The target was the core-binding (CB) domain-containing protein from Enterocloster.

Target sequence: MIKEFVNYISSKEASDDTIKDYQLALNKIESDCNQDLNNISQDTLKEYIHRMKSAGLTLTTVKHRFYILLAYYKWAVASKYIDVNPVEGIMSEVDKWYAMA

Starting nanobody, numbered sequentially along the chain: QVQLQESGGGLVQAGGSLRLSCAASERTISIFLIGWFRQGPGKEREFAAAIIVNFNLAYYADSVKGRFTISRDNDKNTVYLQMNSLKPDDTAVYYCAARDAEDFIIDFREKFFDYWGQGTQVTVSS

A model of the two together, with the target as the first chain:
């Protein structure tokens, strides 16, 4: 489904750099979670945030990656590929999770 | 419609600081992208900084990274650009711009910004 999403943002006249950034981020998330994006649970995404923090990624990098993921899932729900957006509510908690020791 | 009003421009010596403000007349931008562009003498207008308001997620052009900070007052419809370590090359008219589309596309080309302020002059003397 990543290719279909990339076609969607291309139809919105996103730049080539934006398209590459989005595709790289989504592919990275699938690889890091070892799951198809449409099958990833909210619990898996929460654990993924912990792994990225432990690996030394900045809060800004994590939020950027999750903003792209939010865009994907909103599109996937609107297009009826999935029923539930697994990032719902997580974005508001990322700042809190990074503040925790 | 959204109206944007810049303030805080002026004359400053090199190495100095200024804080620009952008006030929105409507609250429709609270979930969208707000940014700053600048146009120096004889140059095309260029992207400087932007913030995704709902997520407090900021982006910067390489030429200002580390010196400028974009932020938002959560209690006000106002976005700020804190400009530190100013150089003569930062001399420009600074424009606030906003995008109200909910397509979640991060793209800083001028054509993606729907609303523009009138600009505020920043002059950095050597």
């Amino acid at each position: 489904m990543i290719k279909e999403f990339v076609n969607y943002i291309s139809s919105k006249e996103a730049s080539d750099d934006t398209i590459k950034d989005y595709q790289l981020a989504l592919n990275k998330i699938e690889s890091d979670c070892n799951q198809d994006l449409n099958n990833i649970s909210q619990d898996t995404l929460k654990e993924y945030i912990h792994r990225m923090k432990s690996a030394g990624l900045t809060l800004t990098t994590v939020k950027h990656r999750f903003y792209i993921l939010l865009a994907y899932y909103k599109w996937a729900v609107a297009s009826k590929y999935i029923d539930v957006n697994p990032v719902e509510g997580i974005m508001s908690e990322v700042d809190k999770w990074y503040a925790m020791a | 419609q959204v109206q944007l009003q810049e303030s805080g421009g002026g004359l400053v010596q090199a190495g100095g600081s200024l804080r620009l403000s952008c006030a929105a007349s409507e609250r429709t931008i609270s979930i969208f992208l707000i940014g700053w562009f600048r146009q120096g003498p004889g140059k095309e207008r260029e992207f400087a900084a932007a913030i995704i308001v709902n997520f407090n997620l900021a982006y910067y052009a390489d030429s200002v990274k580390g010196r400028f900070t974009i932020s938002r007052d959560n209690d006000k419809n106002t976005v700020y650009l804190q400009m530190n370590s100013l150089k003569p090359d930062d001399t420009a008219v600074y424009y606030c711009a906003a995008r109200d589309a909910e397509d979640f596309i991060i793209d800083f080309r001028e054509k993606f910004f729907d609303y523009w302020g009138q600009g505020t002059q920043v002059t950095v003397s050597s």

Everything said here about structure and binding comes from computational prediction, not measurement.

## Candidate 1

I52→F/Y59→H, in CDR2 of the starting nanobody, was predicted to weaken binding greatly. F52 still packed against target Y67, but H59 lost the hydrogen bond and packing that tyrosine had made with target H64. The shorter histidine probably could not reach that partner. The starting design remained the incumbent.

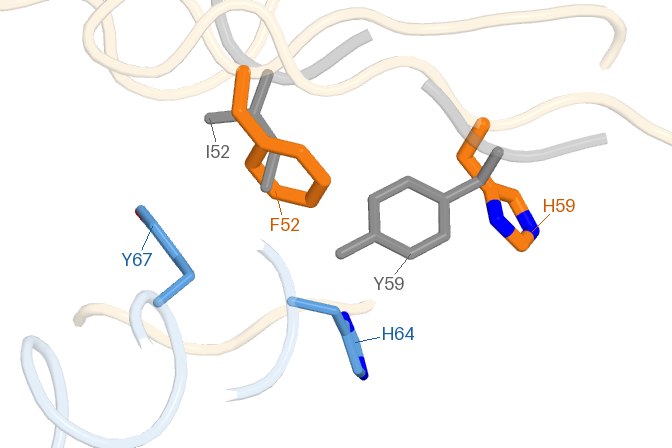
I52→F/Y59→H beside target H64 and Y67, with old side chains gray, new ones orange and target residues blue. In every panel, a dashed line is a polar contact in that particular model; the text counts only contacts that most of the models share.

## Candidate 2

L33→A/F55→W/F104→G/D114→E was expected to hurt. In CDR3, G104 kept the backbone hydrogen bond to target Y22 but had no ring to cover target Y67, L70, A71 and K74, a likely source of the penalty. W55 reached target F66 while leaving Y67 and L70. Positions 33 and 114 made no steady contact before or after.

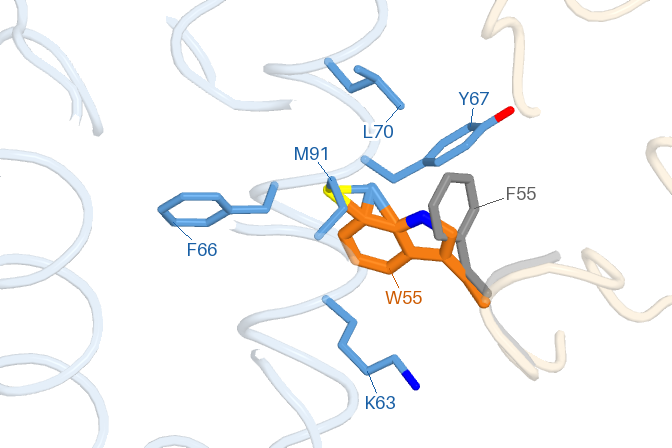
F55→W with target K63, F66, Y67, L70 and M91.

## Candidate 3

With F55→M/L57→K/I105→T/F112→W, the complex was predicted to be strongly destabilized. No reliable binding geometry emerged, so the new contacts were unknown. Binder L57 had rested on target T60 and K63, and I105 on target I9 and K12. A positive charge beside K63 and a smaller, polar group beside I9 were both plausible liabilities.

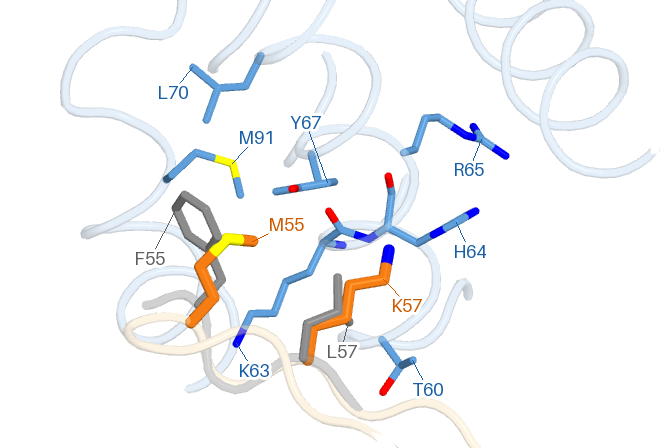
F55→M/L57→K laid onto the earlier design's pose, near target T60, K63, Y67 and M91.

## Candidate 4

F55→W/I105→L was predicted to strengthen binding. W55 kept the backbone hydrogen bond to target K63 and the packing on Y67, L70 and M91, while its larger ring added F66. L105 retained target I9 and K12 and added Y22, and binder A101 gained a backbone hydrogen bond to target Y67. Broader nonpolar contact from both loops probably helped, although their shares could not be separated. This design became the incumbent.

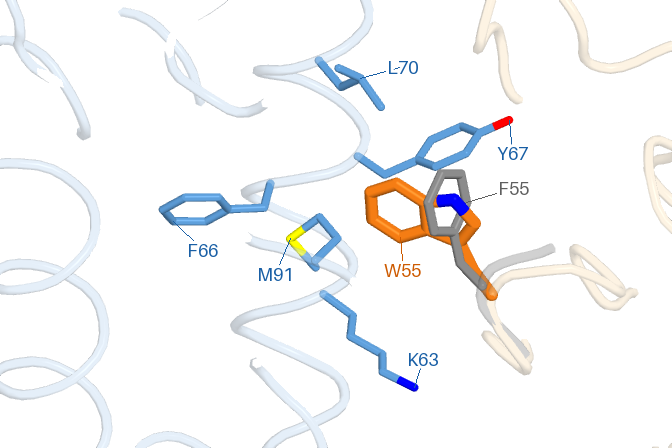
F55→W among target K63, F66, Y67, L70 and M91.

## Candidate 5

A large loss of binding was predicted for N56→D/Y59→F/E102→L/L105→F. Lacking a hydroxyl, F59 packed on target H64 without hydrogen bonding to it. F105 added target A14, but the backbone bonds from binder A101 to target Y67 and from F104 to target Y22 disappeared, suggesting that CDR3 had shifted. Positions 56 and 102 had only grazed the target.

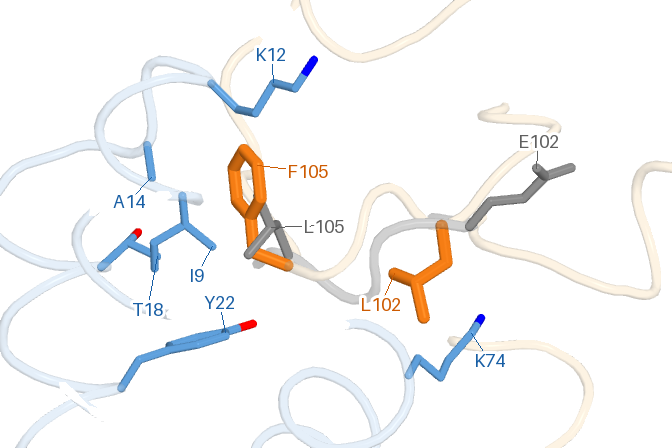
L105→F/E102→L with target I9, K12, A14, T18, Y22 and K74.

## Candidate 6

I52→W/D107→H was expected to hurt badly, and the nanobody could not be placed with confidence. In the incumbent, I52 lay against target Y67, and D107 hydrogen bonded to target S15 and T18. Tryptophan may have crowded the first site, and histidine may have been a poor substitute for the compact carboxylate at the second.

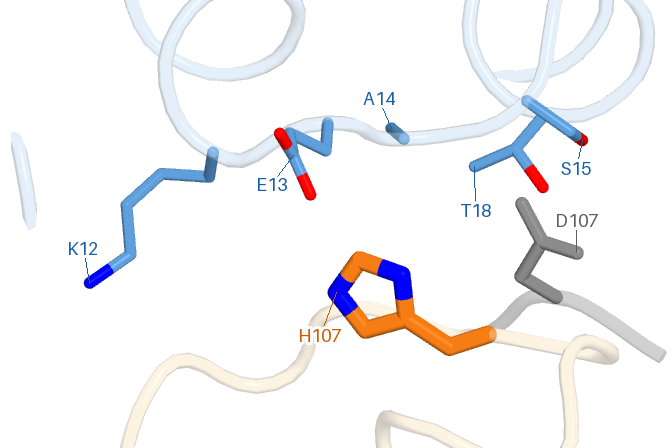
D107→H near target K12, E13, A14, S15 and T18.

## Candidate 7

L57→Q/I106→N was predicted to destabilize the complex severely. The model gave no dependable pose. Both original side chains had packed on target Y67, with L57 also covering T60 and K63. Amides are costly to bury without hydrogen-bond partners and probably suited this aromatic surface poorly.

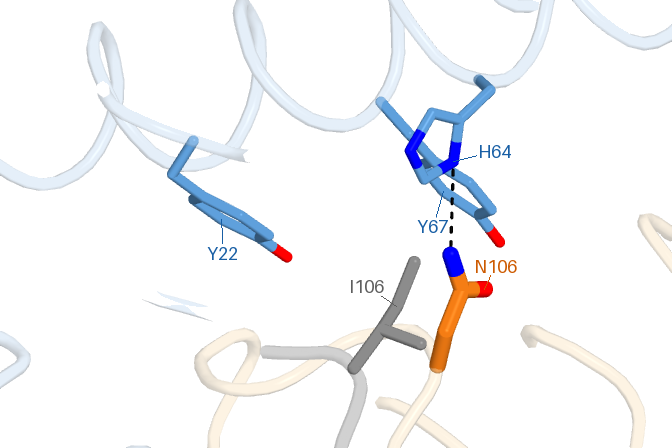
I106→N with target Y22, H64 and Y67.

## Candidate 8

Binding was predicted to weaken sharply with L57→Y/R109→G. Y57 preserved the leucine's packing and added a hydrogen bond to the backbone of target T60, but binder W55 lost target F66 and L70. G109 gave up the arginine's hydrogen bond to the target E13 backbone and its packing on S15. These losses apparently outweighed the new bond.

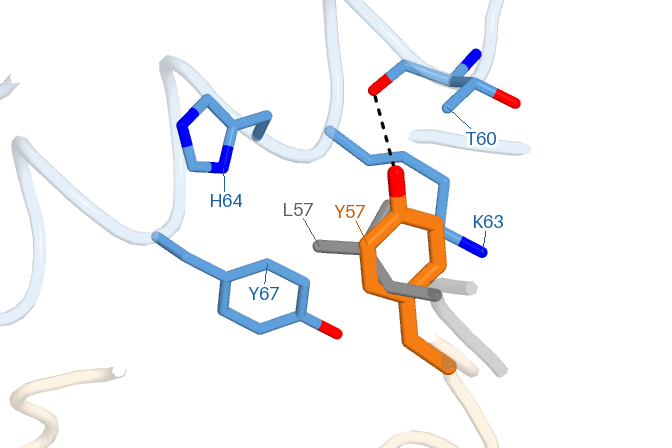
L57→Y with target T60, K63, H64 and Y67.

## Candidate 9

L57→T/A101→Y/F104→Y/L105→M was expected to hurt considerably. T57 only brushed target K63, and Y101 lost the backbone bond to target Y67. Y104 kept target A71 and K74 but left Y67 and L70, while M105 traded target I9, K12 and Y22 for A14. Thinner nonpolar packing across both loops was the likely cause.

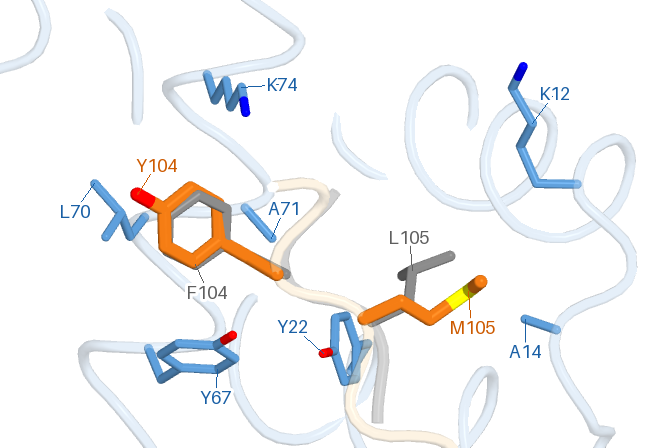
F104→Y/L105→M with target K12, A14, Y22, Y67, L70, A71 and K74.

## Candidate 10

For I106→Y/D107→S, the prediction was a much less stable complex. I106 had packed on target Y67 and made backbone hydrogen bonds to T18 and Y22, whereas Y106 lay against target I9 and K12 instead. S107 retained none of the aspartate's hydrogen bonds. CDR3 appeared to have slipped from its original seat.

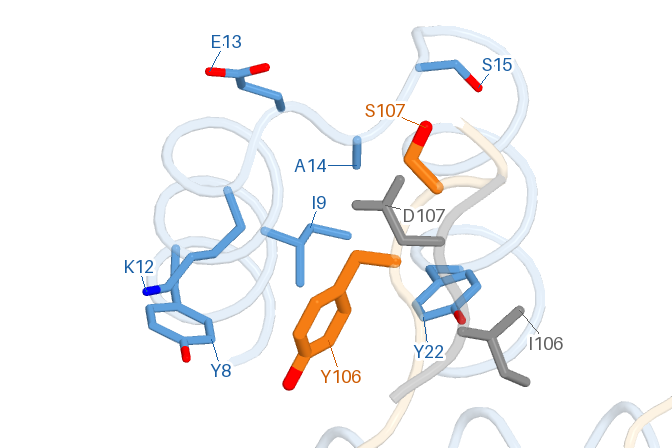
I106→Y/D107→S, with the old binder laid onto the new pose, near target I9, K12, S15 and Y22.

## Candidate 11

E102→D/D107→F was predicted to weaken binding substantially. D102 formed a salt bridge with target K74, and F107 replaced hydrogen bonds to target S15 and T18 with packing on K12 and A14. However, binder A101, F104 and I106 each lost a backbone hydrogen bond. The bulky ring may have displaced the loop at a cost the salt bridge could not offset.

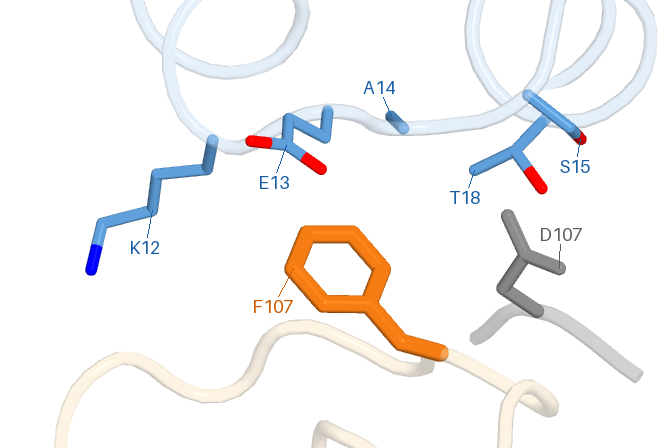
D107→F beside target K12, E13, A14, S15 and T18.

## Candidate 12

The CDR2 changes I52→V/W55→V/N56→E/A58→Y were predicted to destabilize the complex. V52 still met target Y67, and V55 kept the backbone bond to target K63 and the packing on Y67 and M91. V55 no longer reached F66 or L70, however, suggesting that valine underfilled this patch. E56 and Y58 made little or no contact.

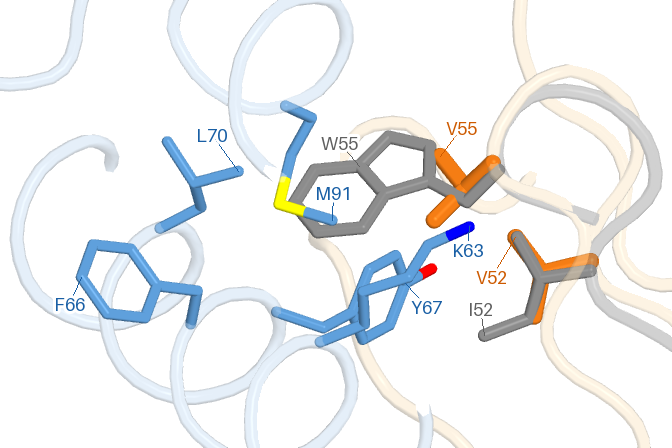
W55→V/I52→V with target K63, F66, Y67, L70 and M91.

## Candidate 13

W55→I/F104→L/I106→W/R109→V was expected to hurt. Like valine, I55 missed target F66 and L70. L104 lost target Y67 and the backbone bond to Y22, and V109 lost the bond to the target E13 backbone. W106 spread over target Y22, Y67 and I68 but gave up its bond to T18. Its extra packing seemed insufficient to cover these losses.

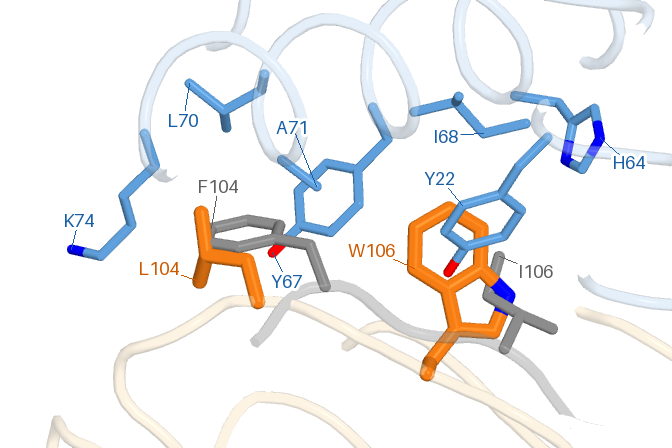
F104→L/I106→W with target Y22, H64, Y67, I68, L70, A71 and K74.

## Candidate 14

N54→D/W55→Y/A58→P/F112→Q was predicted to stabilize the complex. Y55 kept the backbone bond to target K63 and the packing on Y67, L70 and M91, though not F66. D54 made no steady contact, P58 and Q112 stayed peripheral, and binder D107 lost its hydrogen bonds to target S15. The contacts therefore did not explain the gain, although proline may have stiffened CDR2. All four changes were carried into the new incumbent.

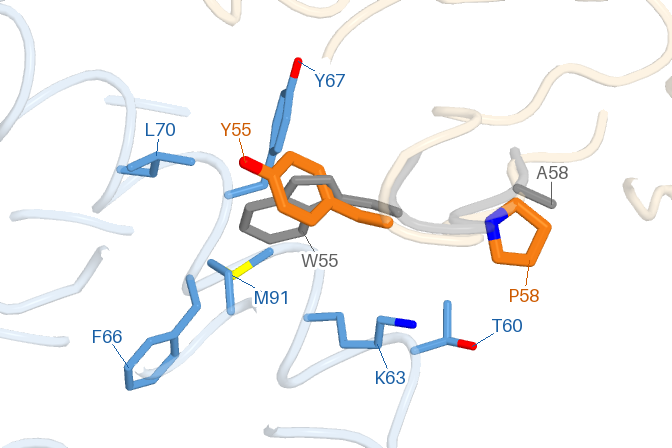
W55→Y/A58→P with target T60, K63, F66, Y67, L70 and M91.

## Candidate 15

Much weaker binding was predicted for I52→L/Y59→K/I106→F/D107→I. L52 lost target Y67, and K59 gave up the tyrosine's hydrogen bond and packing at target H64. F106 added packing on target Y22 and H64 but lost the backbone bond to T18, while I107 settled on target K12 and A14. New nonpolar contacts apparently could not replace the established ones.

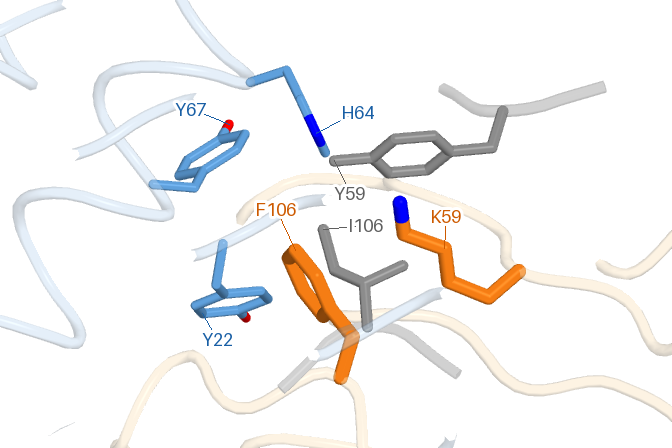
I106→F/Y59→K with target Y22, H64 and Y67.

## Candidate 16

L57→H/D107→A was expected to hurt severely, and no trustworthy pose was obtained. L57 had packed against target K63, H64 and Y67, where a polar ring may have fitted poorly. D107 had only skimmed target S15 and T18 in the incumbent, but it might still have helped shape CDR3.

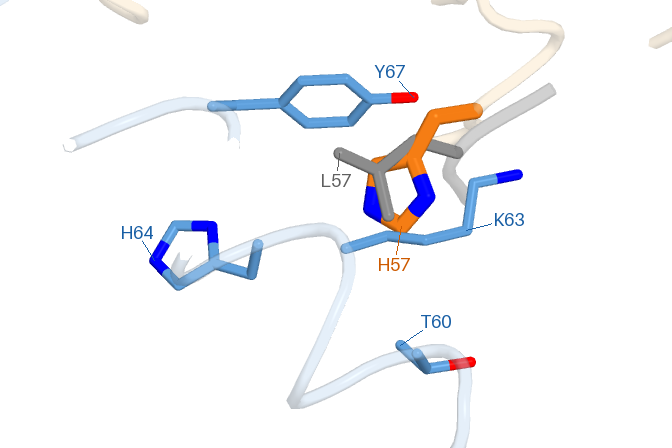
L57→H near target T60, K63, H64 and Y67.

## Candidate 17

I52→E/Y55→W was predicted to destabilize the complex markedly. E52 still packed on target Y67, W55 regained F66, and binder D107 recovered its bonds to target S15, so lost contacts were not the explanation. Because W55 had been accommodated in candidate 4, partial burial of the E52 charge against Y67 was the likelier cause.

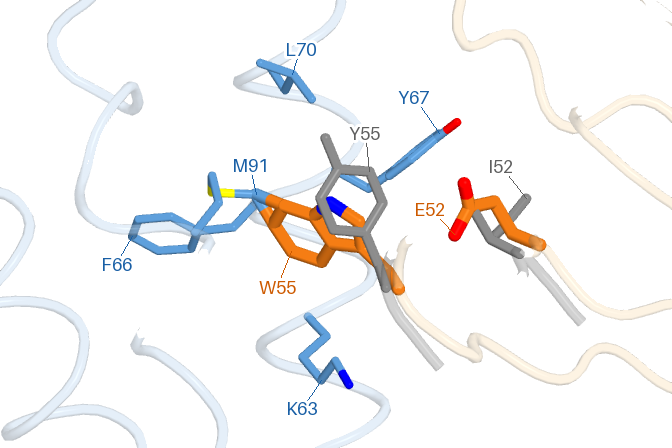
Y55→W/I52→E with target K63, F66, Y67, L70 and M91.

## Candidate 18

With F104→I/D107→N, binding was predicted to weaken greatly. I104 kept target A71 and K74 and the backbone bond to Y22 but no longer covered Y67 or L70, probably because it lacked the ring's reach. N107 made no steady contact, and binder I106 lost its backbone bond to target T18.

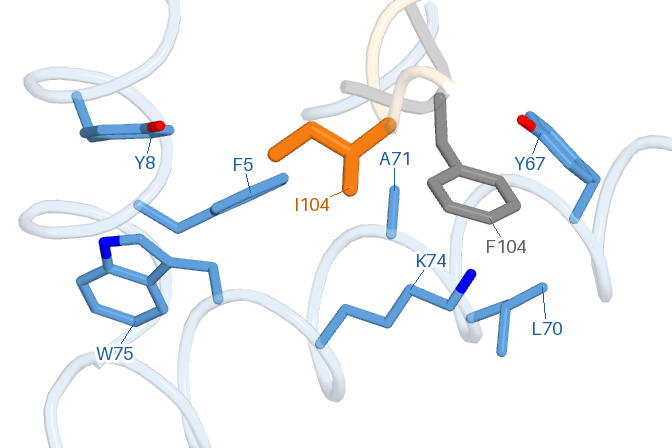
F104→I with target F5, Y8, Y67, L70, A71, K74 and W75.

## Candidate 19

N56→D/L57→D/F104→W/L105→D was expected to hurt heavily. The binding geometry was too uncertain to assign contacts. Charged aspartates replaced L57, which had packed on target K63, H64 and Y67, and L105, which had packed on target I9 and Y22. Both were probably costly to bury, while the effects of D56 and W104 could not be separated.

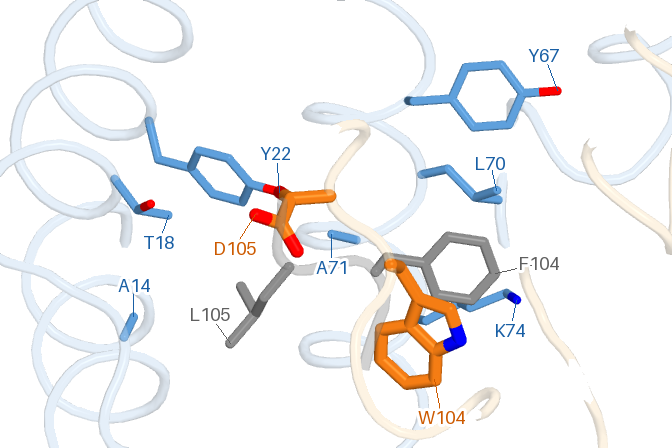
F104→W/L105→D with target A14, T18, Y22, Y67, L70, A71 and K74.

## Final design and target preferences

Candidate 14 was the best design overall, carrying N54→D/F55→Y/A58→P/I105→L/F112→Q relative to the start. It was predicted to bind far more strongly than the starting nanobody, with a confidently modelled interface.

Final sequence: QVQLQESGGGLVQAGGSLRLSCAASERTISIFLIGWFRQGPGKEREFAAAIIVDYNLPYYADSVKGRFTISRDNDKNTVYLQMNSLKPDDTAVYYCAARDAEDFLIDFREKQFDYWGQGTQVTVSS

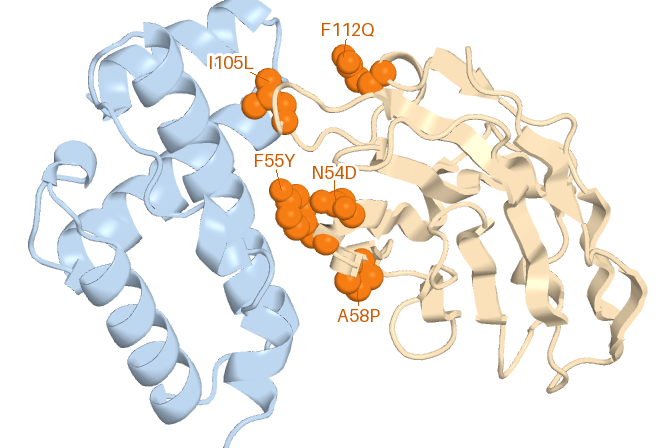
The final complex, with the target pale blue, the binder pale orange and side chains that differ from the start as orange spheres.

No change was tested alone, so these preferences are inferences. The predictions favored surrounding target Y67 with nonpolar packing from both CDR2 and CDR3. In CDR2, that meant aliphatic I52 and L57, an aromatic residue at 55 spanning target Y67, L70 and M91, and Y59, whose hydroxyl could reach target H64. The backbones of binder 55 and 56 hydrogen bonded to target K63.

In CDR3, the predictions favored F104 across target Y67, L70, A71 and K74, L105 against target I9 and Y22, and I106 against Y67. Backbone bonds from binder 104 and 106 to target Y22, and from 106 to T18, held this segment in place. R109 supplied a bond to the target E13 backbone. Every candidate that replaced D107 fared much worse, although its bonds to target S15 were dispensable.

The predictions disfavored polar or charged side chains at binder 52, 57, 105 and 106, extra bulk at 52 and 106, nonaromatic residues at 55 and 104, and added contacts that came at the expense of the CDR3 backbone bonds.